The target is the HTH psq-type domain-containing protein of Portunus trituberculatus.

Target sequence: MATKSPSASPTGGDTPKRARKTHTLEERLEVLDRAEKGQQNSVIQAALGMNEATVRCIKRNATKIQELAMRFFSKKNNKRKNSNR

Starting nanobody, numbered sequentially along the chain: QVQLQESGGGLVAAGGSLRLSCAASGNLSSLALMGWYRQAPGKERELVASIDGEGYTNYADSVKGRFTISRDNAKNTVYLAMASLKPEDTAVYYCAARRYPRISGGRIGLDDFYYWGQGTQVTVSS

Backbone model:
């Protein structure tokens, strides 16, 4: 049991969101949404706990993030829709 | 940084048809959700139809079967084809958009859109 069951790590504290830490799609979308509403990078950094390089990287990849998120959240948001897809 | 321009409004007899267009300009990146709202005198602005970037649509019950929303992703343009128009459809019609997908799957509300057009009048005479 013992075997480093994932819960043995108190969540994100042990593997902090450091060099190779990936942010969830939701977190990346929140960066882009705030930027679209006109927030400066420093405000986004403070609100979401991200460094500037991370914010710039997310913004640089906005098109790919938006494309991926579109398929995922469109499906999630419309699961009651039938055929007219 | 996105501007929306509606066109196609006007006066039409009951039973007639009309097609509204809304062109996005500025940052031409794809828009994740576009839609049409309307506001009749003395009433609150209400969702008429929306369409997302994957083509999923949503319609108000009062317009189902009569109105069709569609979009041209290459032009970032959304259309509202309105048929079998009734005097009750008389309103100012507004185009609305957001760039990134909604994370929440709840009901689409006014605060889901950050870009709005100026509105175009549709008047249906009896």
């Amino acid at each position: 049991m013992a075997t480093k069951s994932p819960s043995a790590s108190p969540t994100g504290g042990d593997t902090p969101k450091r060099a190779r830490k990936t942010h969830t799609l939701e977190e990346r979308l929140e960066v882009l949404d705030r930027a679209e509403k006109g927030q400066q990078n420093s405000v986004i950094q403070a609100a979401l706990g991200m460094n500037e390089a991370t914010v710039r990287c997310i913004k640089r990849n906005a098109t790919k993030i938006q494309e991926l998120a579109m398929r995922f959240f469109s499906k999630k948001n419309n699961k009651r829709k039938n055929s007219n897809r | 940084q996105v501007q929306l321009q509606e066109s196609g409004g006007g006066l039409v007899a009951a039973g007639g048809s009309l097609r509204l267009s809304c062109a996005a300009s500025g940052n031409l990146s794809s828009l994740a959700l576009m839609g049409w709202y309307r506001q009749a005198p003395g009433k609150e602005r209400e969702l008429v139809a929306s369409i997302d970037g994957e083509g999923y649509t949503n319609y108000a019950d009062s317009v189902k079967g009569r109105f069709t929303i569609s979009r041209d992703n290459a032009k970032n343009t959304v259309y509202l084809a309105m048929a079998s128009l009734k005097p009750e459809d008389t309103a100012v019609y507004y185009c609305a958009a957001r760039r990134y997908p909604r994370i929440s799957g709840g009901r689409i509300g006014l605060d889901d859109f950050y870009y709005w057009g100026q509105g175009t009048q549709v008047t249906v005479s009896s």

A structure prediction model supplies every structure here and the effect of every sequence change, so nothing is measured.

We begin with three substitutions in the nanobody: Gly55Tyr, Ile103Gly and Tyr114Leu. Gly55 has no steady contact, Ile103 in CDR3 rests on target Glu26, Leu29 and Phe73, and Tyr114 hydrogen-bonds to target Asp33 and lies against Glu36. This candidate is computed to be unfavorable. Tyr55 finds no partner, Gly103 only grazes its patch, and Leu114 touches target Glu36 and Lys37 without a hydroxyl for Asp33. The nanobody's Asp52 also loses its hydrogen bonds, so both packing and polar losses may matter.

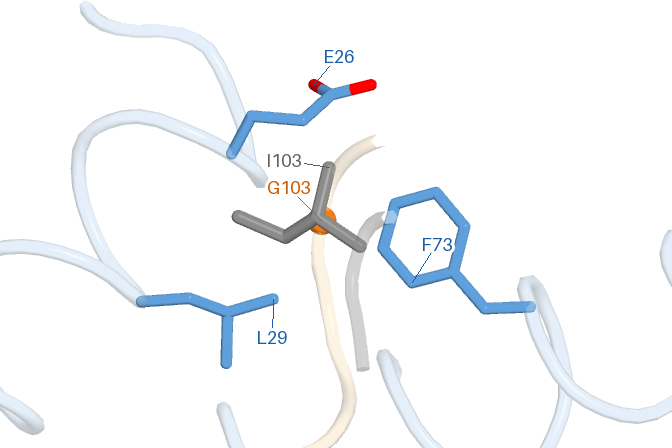
Ile103Gly, with the old side chain in gray, the new residue in orange, and target Glu26, Leu29 and Phe73 in blue. Here and below, any dashes link polar atoms that lie close in one sampled model; a bond that most other predictions lack is treated as absent in the text.

Next come Thr57Tyr, Arg102Ser and Tyr115Ser. The backbones of Thr57 and Arg102 bond to target Lys81 and Asn77, respectively, while Tyr115 both touches and hydrogen-bonds to target Glu36. The result is computed to be strongly unfavorable, with no reliable placement of the nanobody. Serine may be too short to replace Tyr115, though any of the three could be responsible.

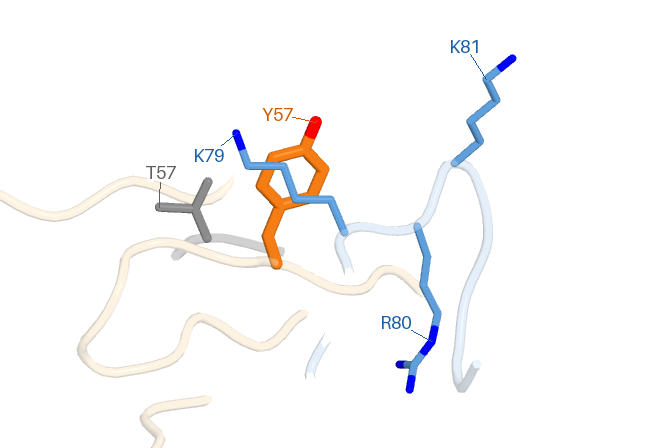
Thr57Tyr beside target Lys79, Arg80 and Lys81.

Asp52Ser, Arg98Tyr and Ile103Lys alter three different contacts: CDR2's hydrogen bonds to target Ser74 and Asn78, a salt bridge to target Asp33, and the packing around target Leu29. Together they are computed to be very unfavorable. The model cannot settle on a complex, perhaps because a charge pair disappears while a new charge arrives at a partly hydrophobic patch.

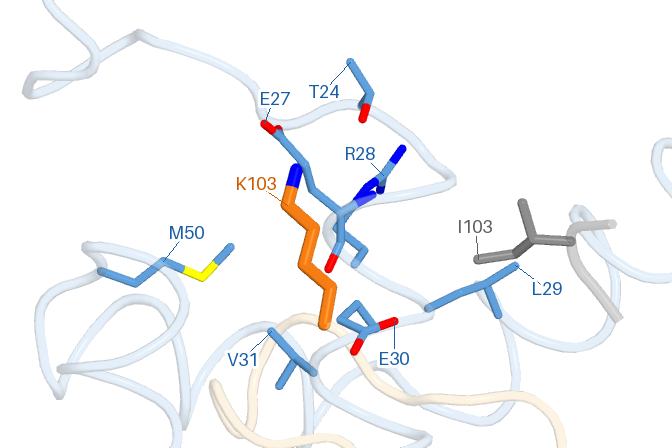
Ile103Lys, overlaid on the earlier pose, near target Glu27, Leu29 and Glu30.

Now Arg98Tyr joins Leu31Val and Gly105Glu. Arg98 pairs with target Asp33, Leu31 in CDR1 has no lasting contact, and Gly105 bonds through its backbone to target Asn77. This combination is computed to be highly unfavorable, and its docking is uncertain. Tyrosine cannot form the salt bridge, and glutamate may restrict a loop that glycine leaves flexible.

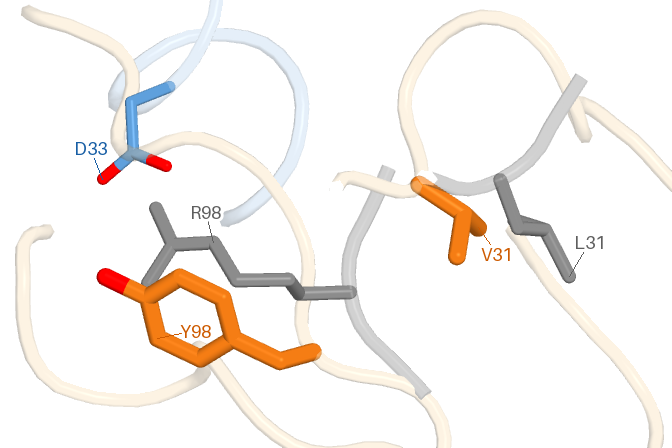
Arg98Tyr and Leu31Val, overlaid on the earlier pose, with target Asp33.

Take Asp52Ala with Ser104Leu. Asp52 hydrogen-bonds to target Ser74 and Asn78, whereas Ser104 only brushes Asn77. The pair is computed to be unfavorable. Leu104 reaches target Glu26, but Ala52 has no partner, and as the nanobody shifts, its Tyr56 and Thr57 lose their contacts. The new packing apparently fails to repay a loosened CDR2.

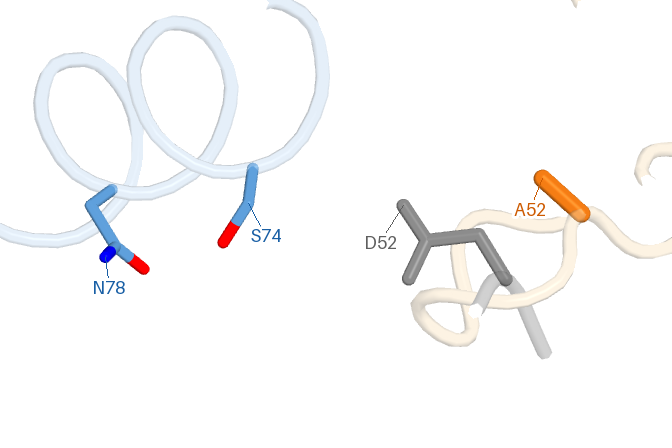
Asp52Ala beside target Ser74 and Asn78.

Arg98Gln, Tyr100Phe and Arg102Leu all fall in CDR3. Arg98 holds target Asp33, Tyr100 lies against target Leu29, Leu32, Glu36 and Gln66, and Arg102 has its backbone bond to Asn77. Their replacement is computed to be severely unfavorable, leaving no dependable pose. Removing two positive charges may be costly near an acidic target helix.

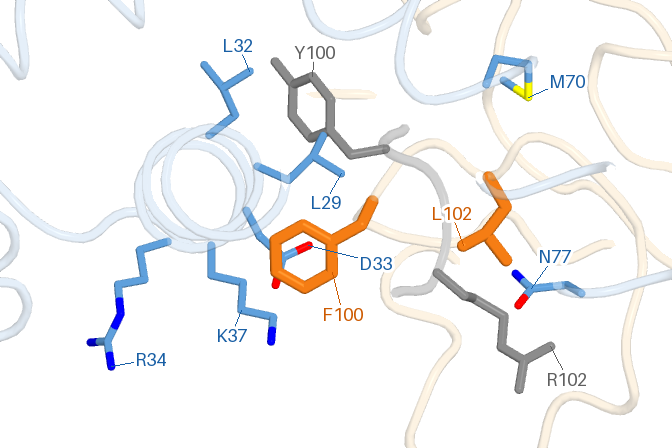
Tyr100Phe and Arg102Leu, overlaid on the earlier pose, with target Leu29, Leu32, Asp33 and Asn77.

In CDR2, we try Glu54Ile, Gly55Ser and Tyr56Ser. Glu54 leans on target Met70 and Ser74, Gly55 is free, and Tyr56 rests on target Asn78. Against the running best, still the starting design, this is computed to be unfavorable. The pose moves, Ile54 meets target Phe73 and Asn77, and neither serine holds a contact. The nanobody's Asp52 and Thr57 lose their hydrogen bonds, which may explain the decline.

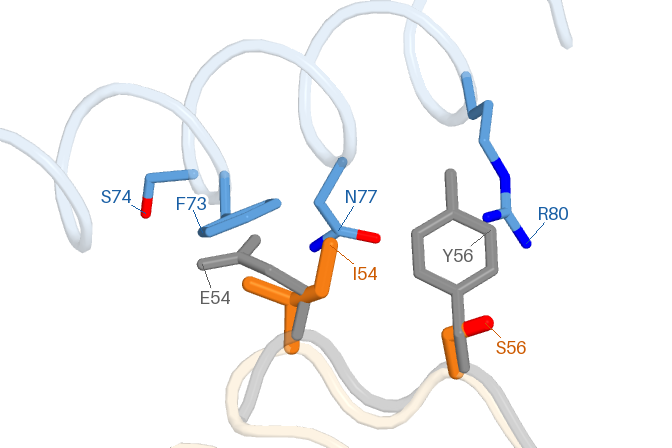
Glu54Ile and Tyr56Ser near target Phe73, Ser74 and Asn77, with the old nanobody overlaid on the new pose.

Another candidate combines Glu54Ile, Tyr56Asn and Tyr100Lys. The first two residues touch target Met70, Ser74 and Asn78 between them, and Tyr100 sits by target Leu29, Leu32, Glu36 and Gln66. The change is computed to be sharply unfavorable, and no trustworthy complex emerges. Lysine may fit poorly beside the two leucines, but its effect is not isolated.

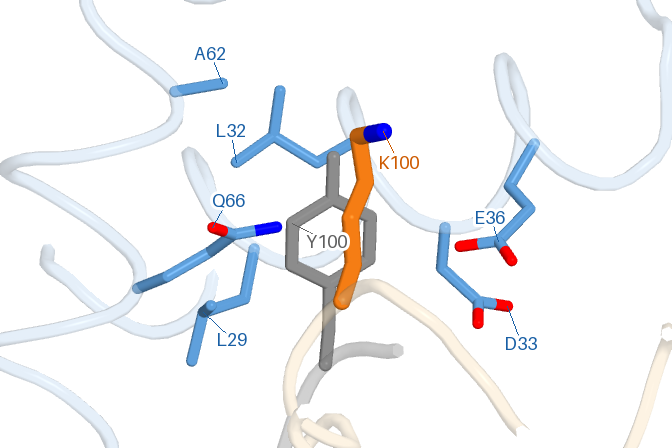
Tyr100Lys among target Leu29, Leu32, Asp33, Glu36 and Gln66.

With Arg107Pro and Leu110Ala, we change two CDR3 residues that have no steady contact with the target. These substitutions are computed to be favorable, and both enter the running best. Neither new residue engages the target, although the nanobody's Tyr114 gains packing against target Asp33. The contacts explain little here; proline may stiffen the loop in a useful shape.

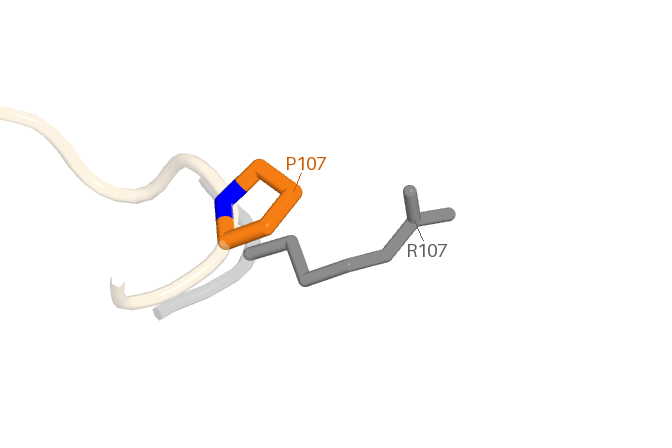
Arg107Pro, with no target residue close enough to draw.

On that background come Ser30Arg, Glu54Ile and Tyr100Thr. Ser30 in CDR1 bonds through its backbone to target Gln66, Glu54 touches target Met70, Arg71 and Ser74, and Tyr100 lies on target Leu29, Leu32, Glu36 and Gln66. The trio is computed to be favorable, and all three are carried forward.

Arg30 forms a salt bridge with target Glu67 and rests on Met70. Ile54 keeps the same neighbors, offering methionine a nonpolar surface. Thr100 packs against target Leu32 and Asp33 and hydrogen-bonds to Glu36 and Gln66, while the nanobody's Arg99 trades its salt bridge to Glu36 for a backbone bond. The new polar contacts plausibly help, but we cannot divide the credit, and Ile54 has also appeared in two unfavorable candidates.

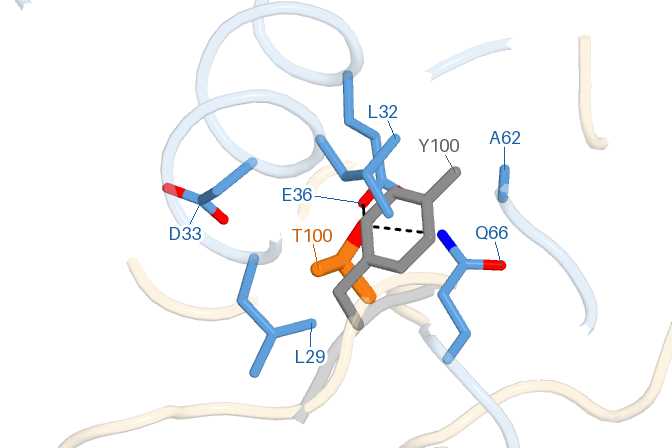
Tyr100Thr among target Leu29, Leu32, Asp33, Glu36 and Gln66.

Consider Pro101Ser with Tyr114Met. Pro101 nestles among target Leu29, Gln66, Ala69 and Met70, and Tyr114 hydrogen-bonds to target Asp33 while touching Glu36 and Lys37. Replacing both is computed to be heavily unfavorable, with the nanobody's position unresolved. Serine lacks proline's rigid, nonpolar ring and methionine lacks tyrosine's hydroxyl, so either could contribute.

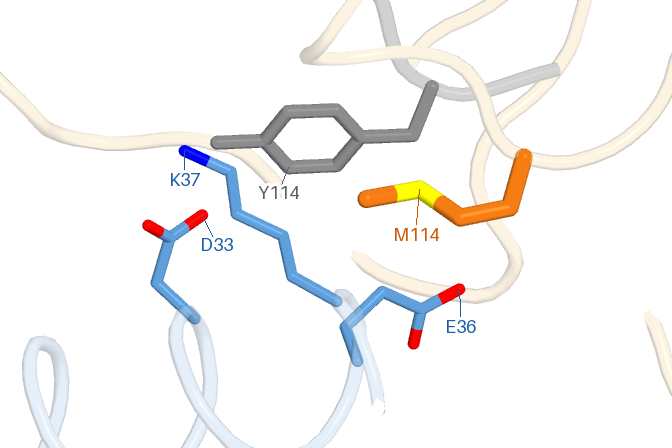
Tyr114Met beside target Asp33, Glu36 and Lys37.

Gly53Lys, Thr100Ser and Ile103Ser follow. Gly53 skims target Met70, Thr100 bonds to target Glu36 and Gln66 beside Leu32, and Ile103 covers target Glu26 and Leu29. This set is computed to be very unfavorable and yields no credible docking. The serines offer less nonpolar surface, and lysine may not fit where glycine sits.

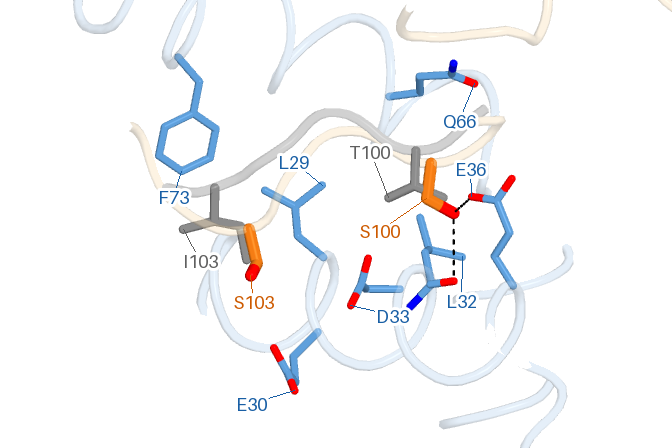
Thr100Ser and Ile103Ser near target Leu29, Leu32, Glu36, Gln66 and Phe73.

Ser29Leu, Ala32Trp and Gly53Phe enlarge three small nanobody residues. Ser29 is in faint contact with target Thr63 and Gln66, Ala32 rests on target Met70, and Gly53 grazes that same methionine. The effect is computed to be strongly unfavorable. No convincing pose remains, possibly because two aromatic side chains crowd the space around Met70.

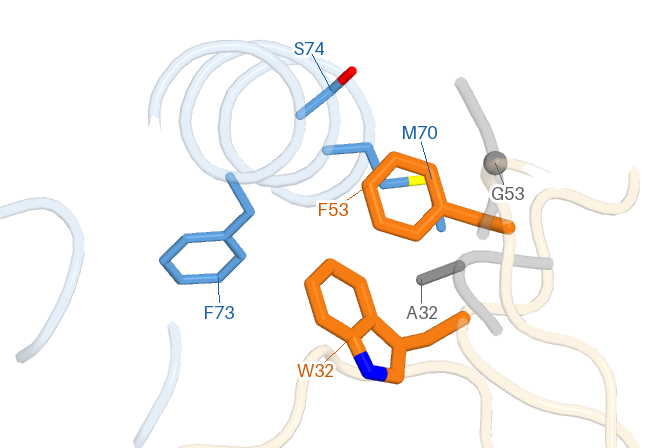
Ala32Trp and Gly53Phe near target Met70, Phe73 and Ser74.

We turn to Ala32Ile, Pro101Phe and Ile103Met. Ala32 touches target Met70, Pro101 sits among target Leu29, Gln66, Ala69 and Met70, and Ile103 meets target Glu26 and Leu29. These are computed to be highly unfavorable. Ile32 adds contact with target Gln66 and Phe101 reaches Phe73, while Met103 keeps only Leu29. The nanobody shifts, losing Arg30's salt bridge and Asp52's hydrogen bond, so the added bulk seems to displace useful contacts.

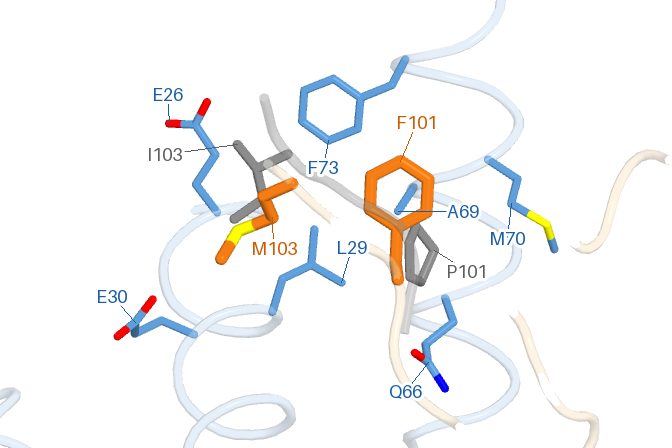
Pro101Phe and Ile103Met with target Glu26, Leu29, Gln66, Ala69, Met70 and Phe73.

Then we have Gly53Ala, Thr100Leu and Arg102Phe. Gly53 lies just within reach of target Met70, Thr100 hydrogen-bonds to target Glu36 and Gln66, and Arg102 brushes target Phe73 and Asn77. The candidate is computed to be severely unfavorable, with no clear placement. Leucine cannot make threonine's side-chain hydrogen bonds, which is one possible cause.

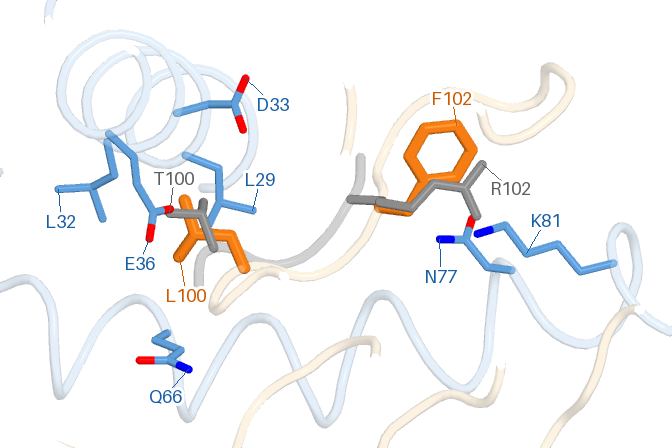
Thr100Leu and Arg102Phe near target Leu32, Glu36, Gln66 and Asn77.

Arg30Ser and Asp52Ala act on CDR1 and CDR2. Arg30 pairs with target Glu67 and touches Met70, and Asp52 hydrogen-bonds to target Ser74. Making both substitutions is computed to be very unfavorable. Neither replacement keeps a steady contact, and the nanobody's Ser104 loses its backbone bond to target Asn77. A new bond from its Tyr56 to target Asn78 apparently cannot make up for the lost anchors.

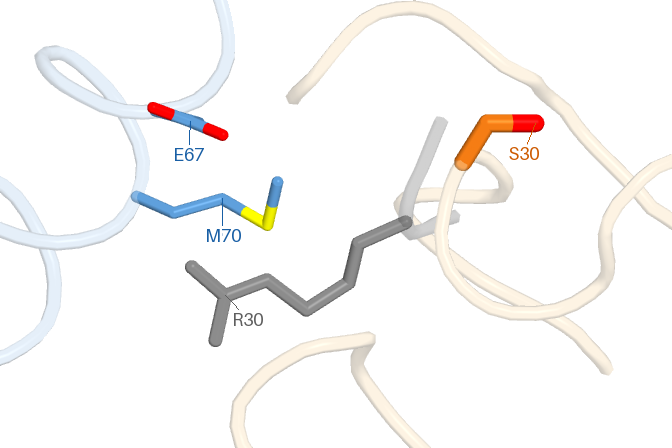
Arg30Ser beside target Glu67 and Met70.

Tyr56Phe and Ile103Leu change the residues resting on target Asn78 and on target Glu26 and Leu29, respectively. They are computed to be roughly neutral, so the running best stands. Phe56 keeps its contact, suggesting that the ring suffices. Leu103 extends to target Glu30 and Phe73, but the nanobody's Ser104 loses its bond to target Asn77, and these changes may cancel.

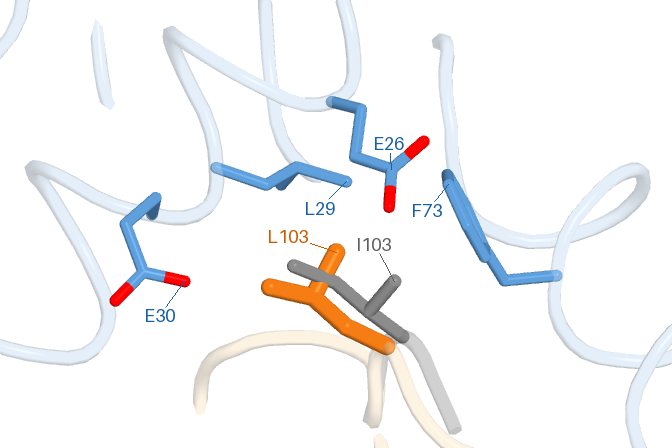
Ile103Leu among target Glu26, Leu29, Glu30 and Phe73.

The overall best carries Ser30Arg, Glu54Ile, Tyr100Thr, Arg107Pro and Leu110Ala. It is computed to be far more favorable than the start, though its predicted interface is only moderately confident.

Final sequence: QVQLQESGGGLVAAGGSLRLSCAASGNLSRLALMGWYRQAPGKERELVASIDGIGYTNYADSVKGRFTISRDNAKNTVYLAMASLKPEDTAVYYCAARRTPRISGGPIGADDFYYWGQGTQVTVSS

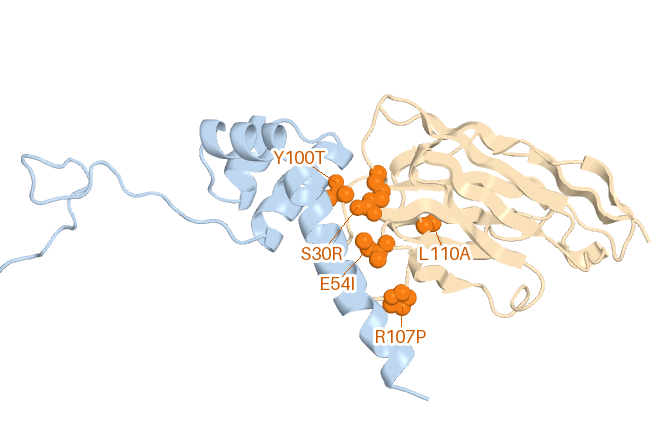
The final complex, with the target pale blue, the nanobody pale orange and the changed side chains as orange spheres.

So what does this target want? Remembering that every substitution came with others, the predictions favor a nonpolar center ringed by polar anchors. Around target Leu29, Ala69 and Met70, they favor compact Pro101, isoleucine or leucine at nanobody position 103, and small Ala32 and Gly53, with room for Ile54. For the target's acidic residues, they favor Arg30 against Glu67, Arg98 and Tyr114 against Asp33, and Tyr115 against Glu36, with Thr100 bridging Glu36 and Gln66. In CDR2 they favor Asp52 toward target Ser74 and an aromatic ring at position 56 against target Asn78. Away from the contacts, they favor Pro107 and Ala110 together. They argue against crowding target Met70, making nanobody position 103 tiny or polar, and giving up polar anchors for extra bulk.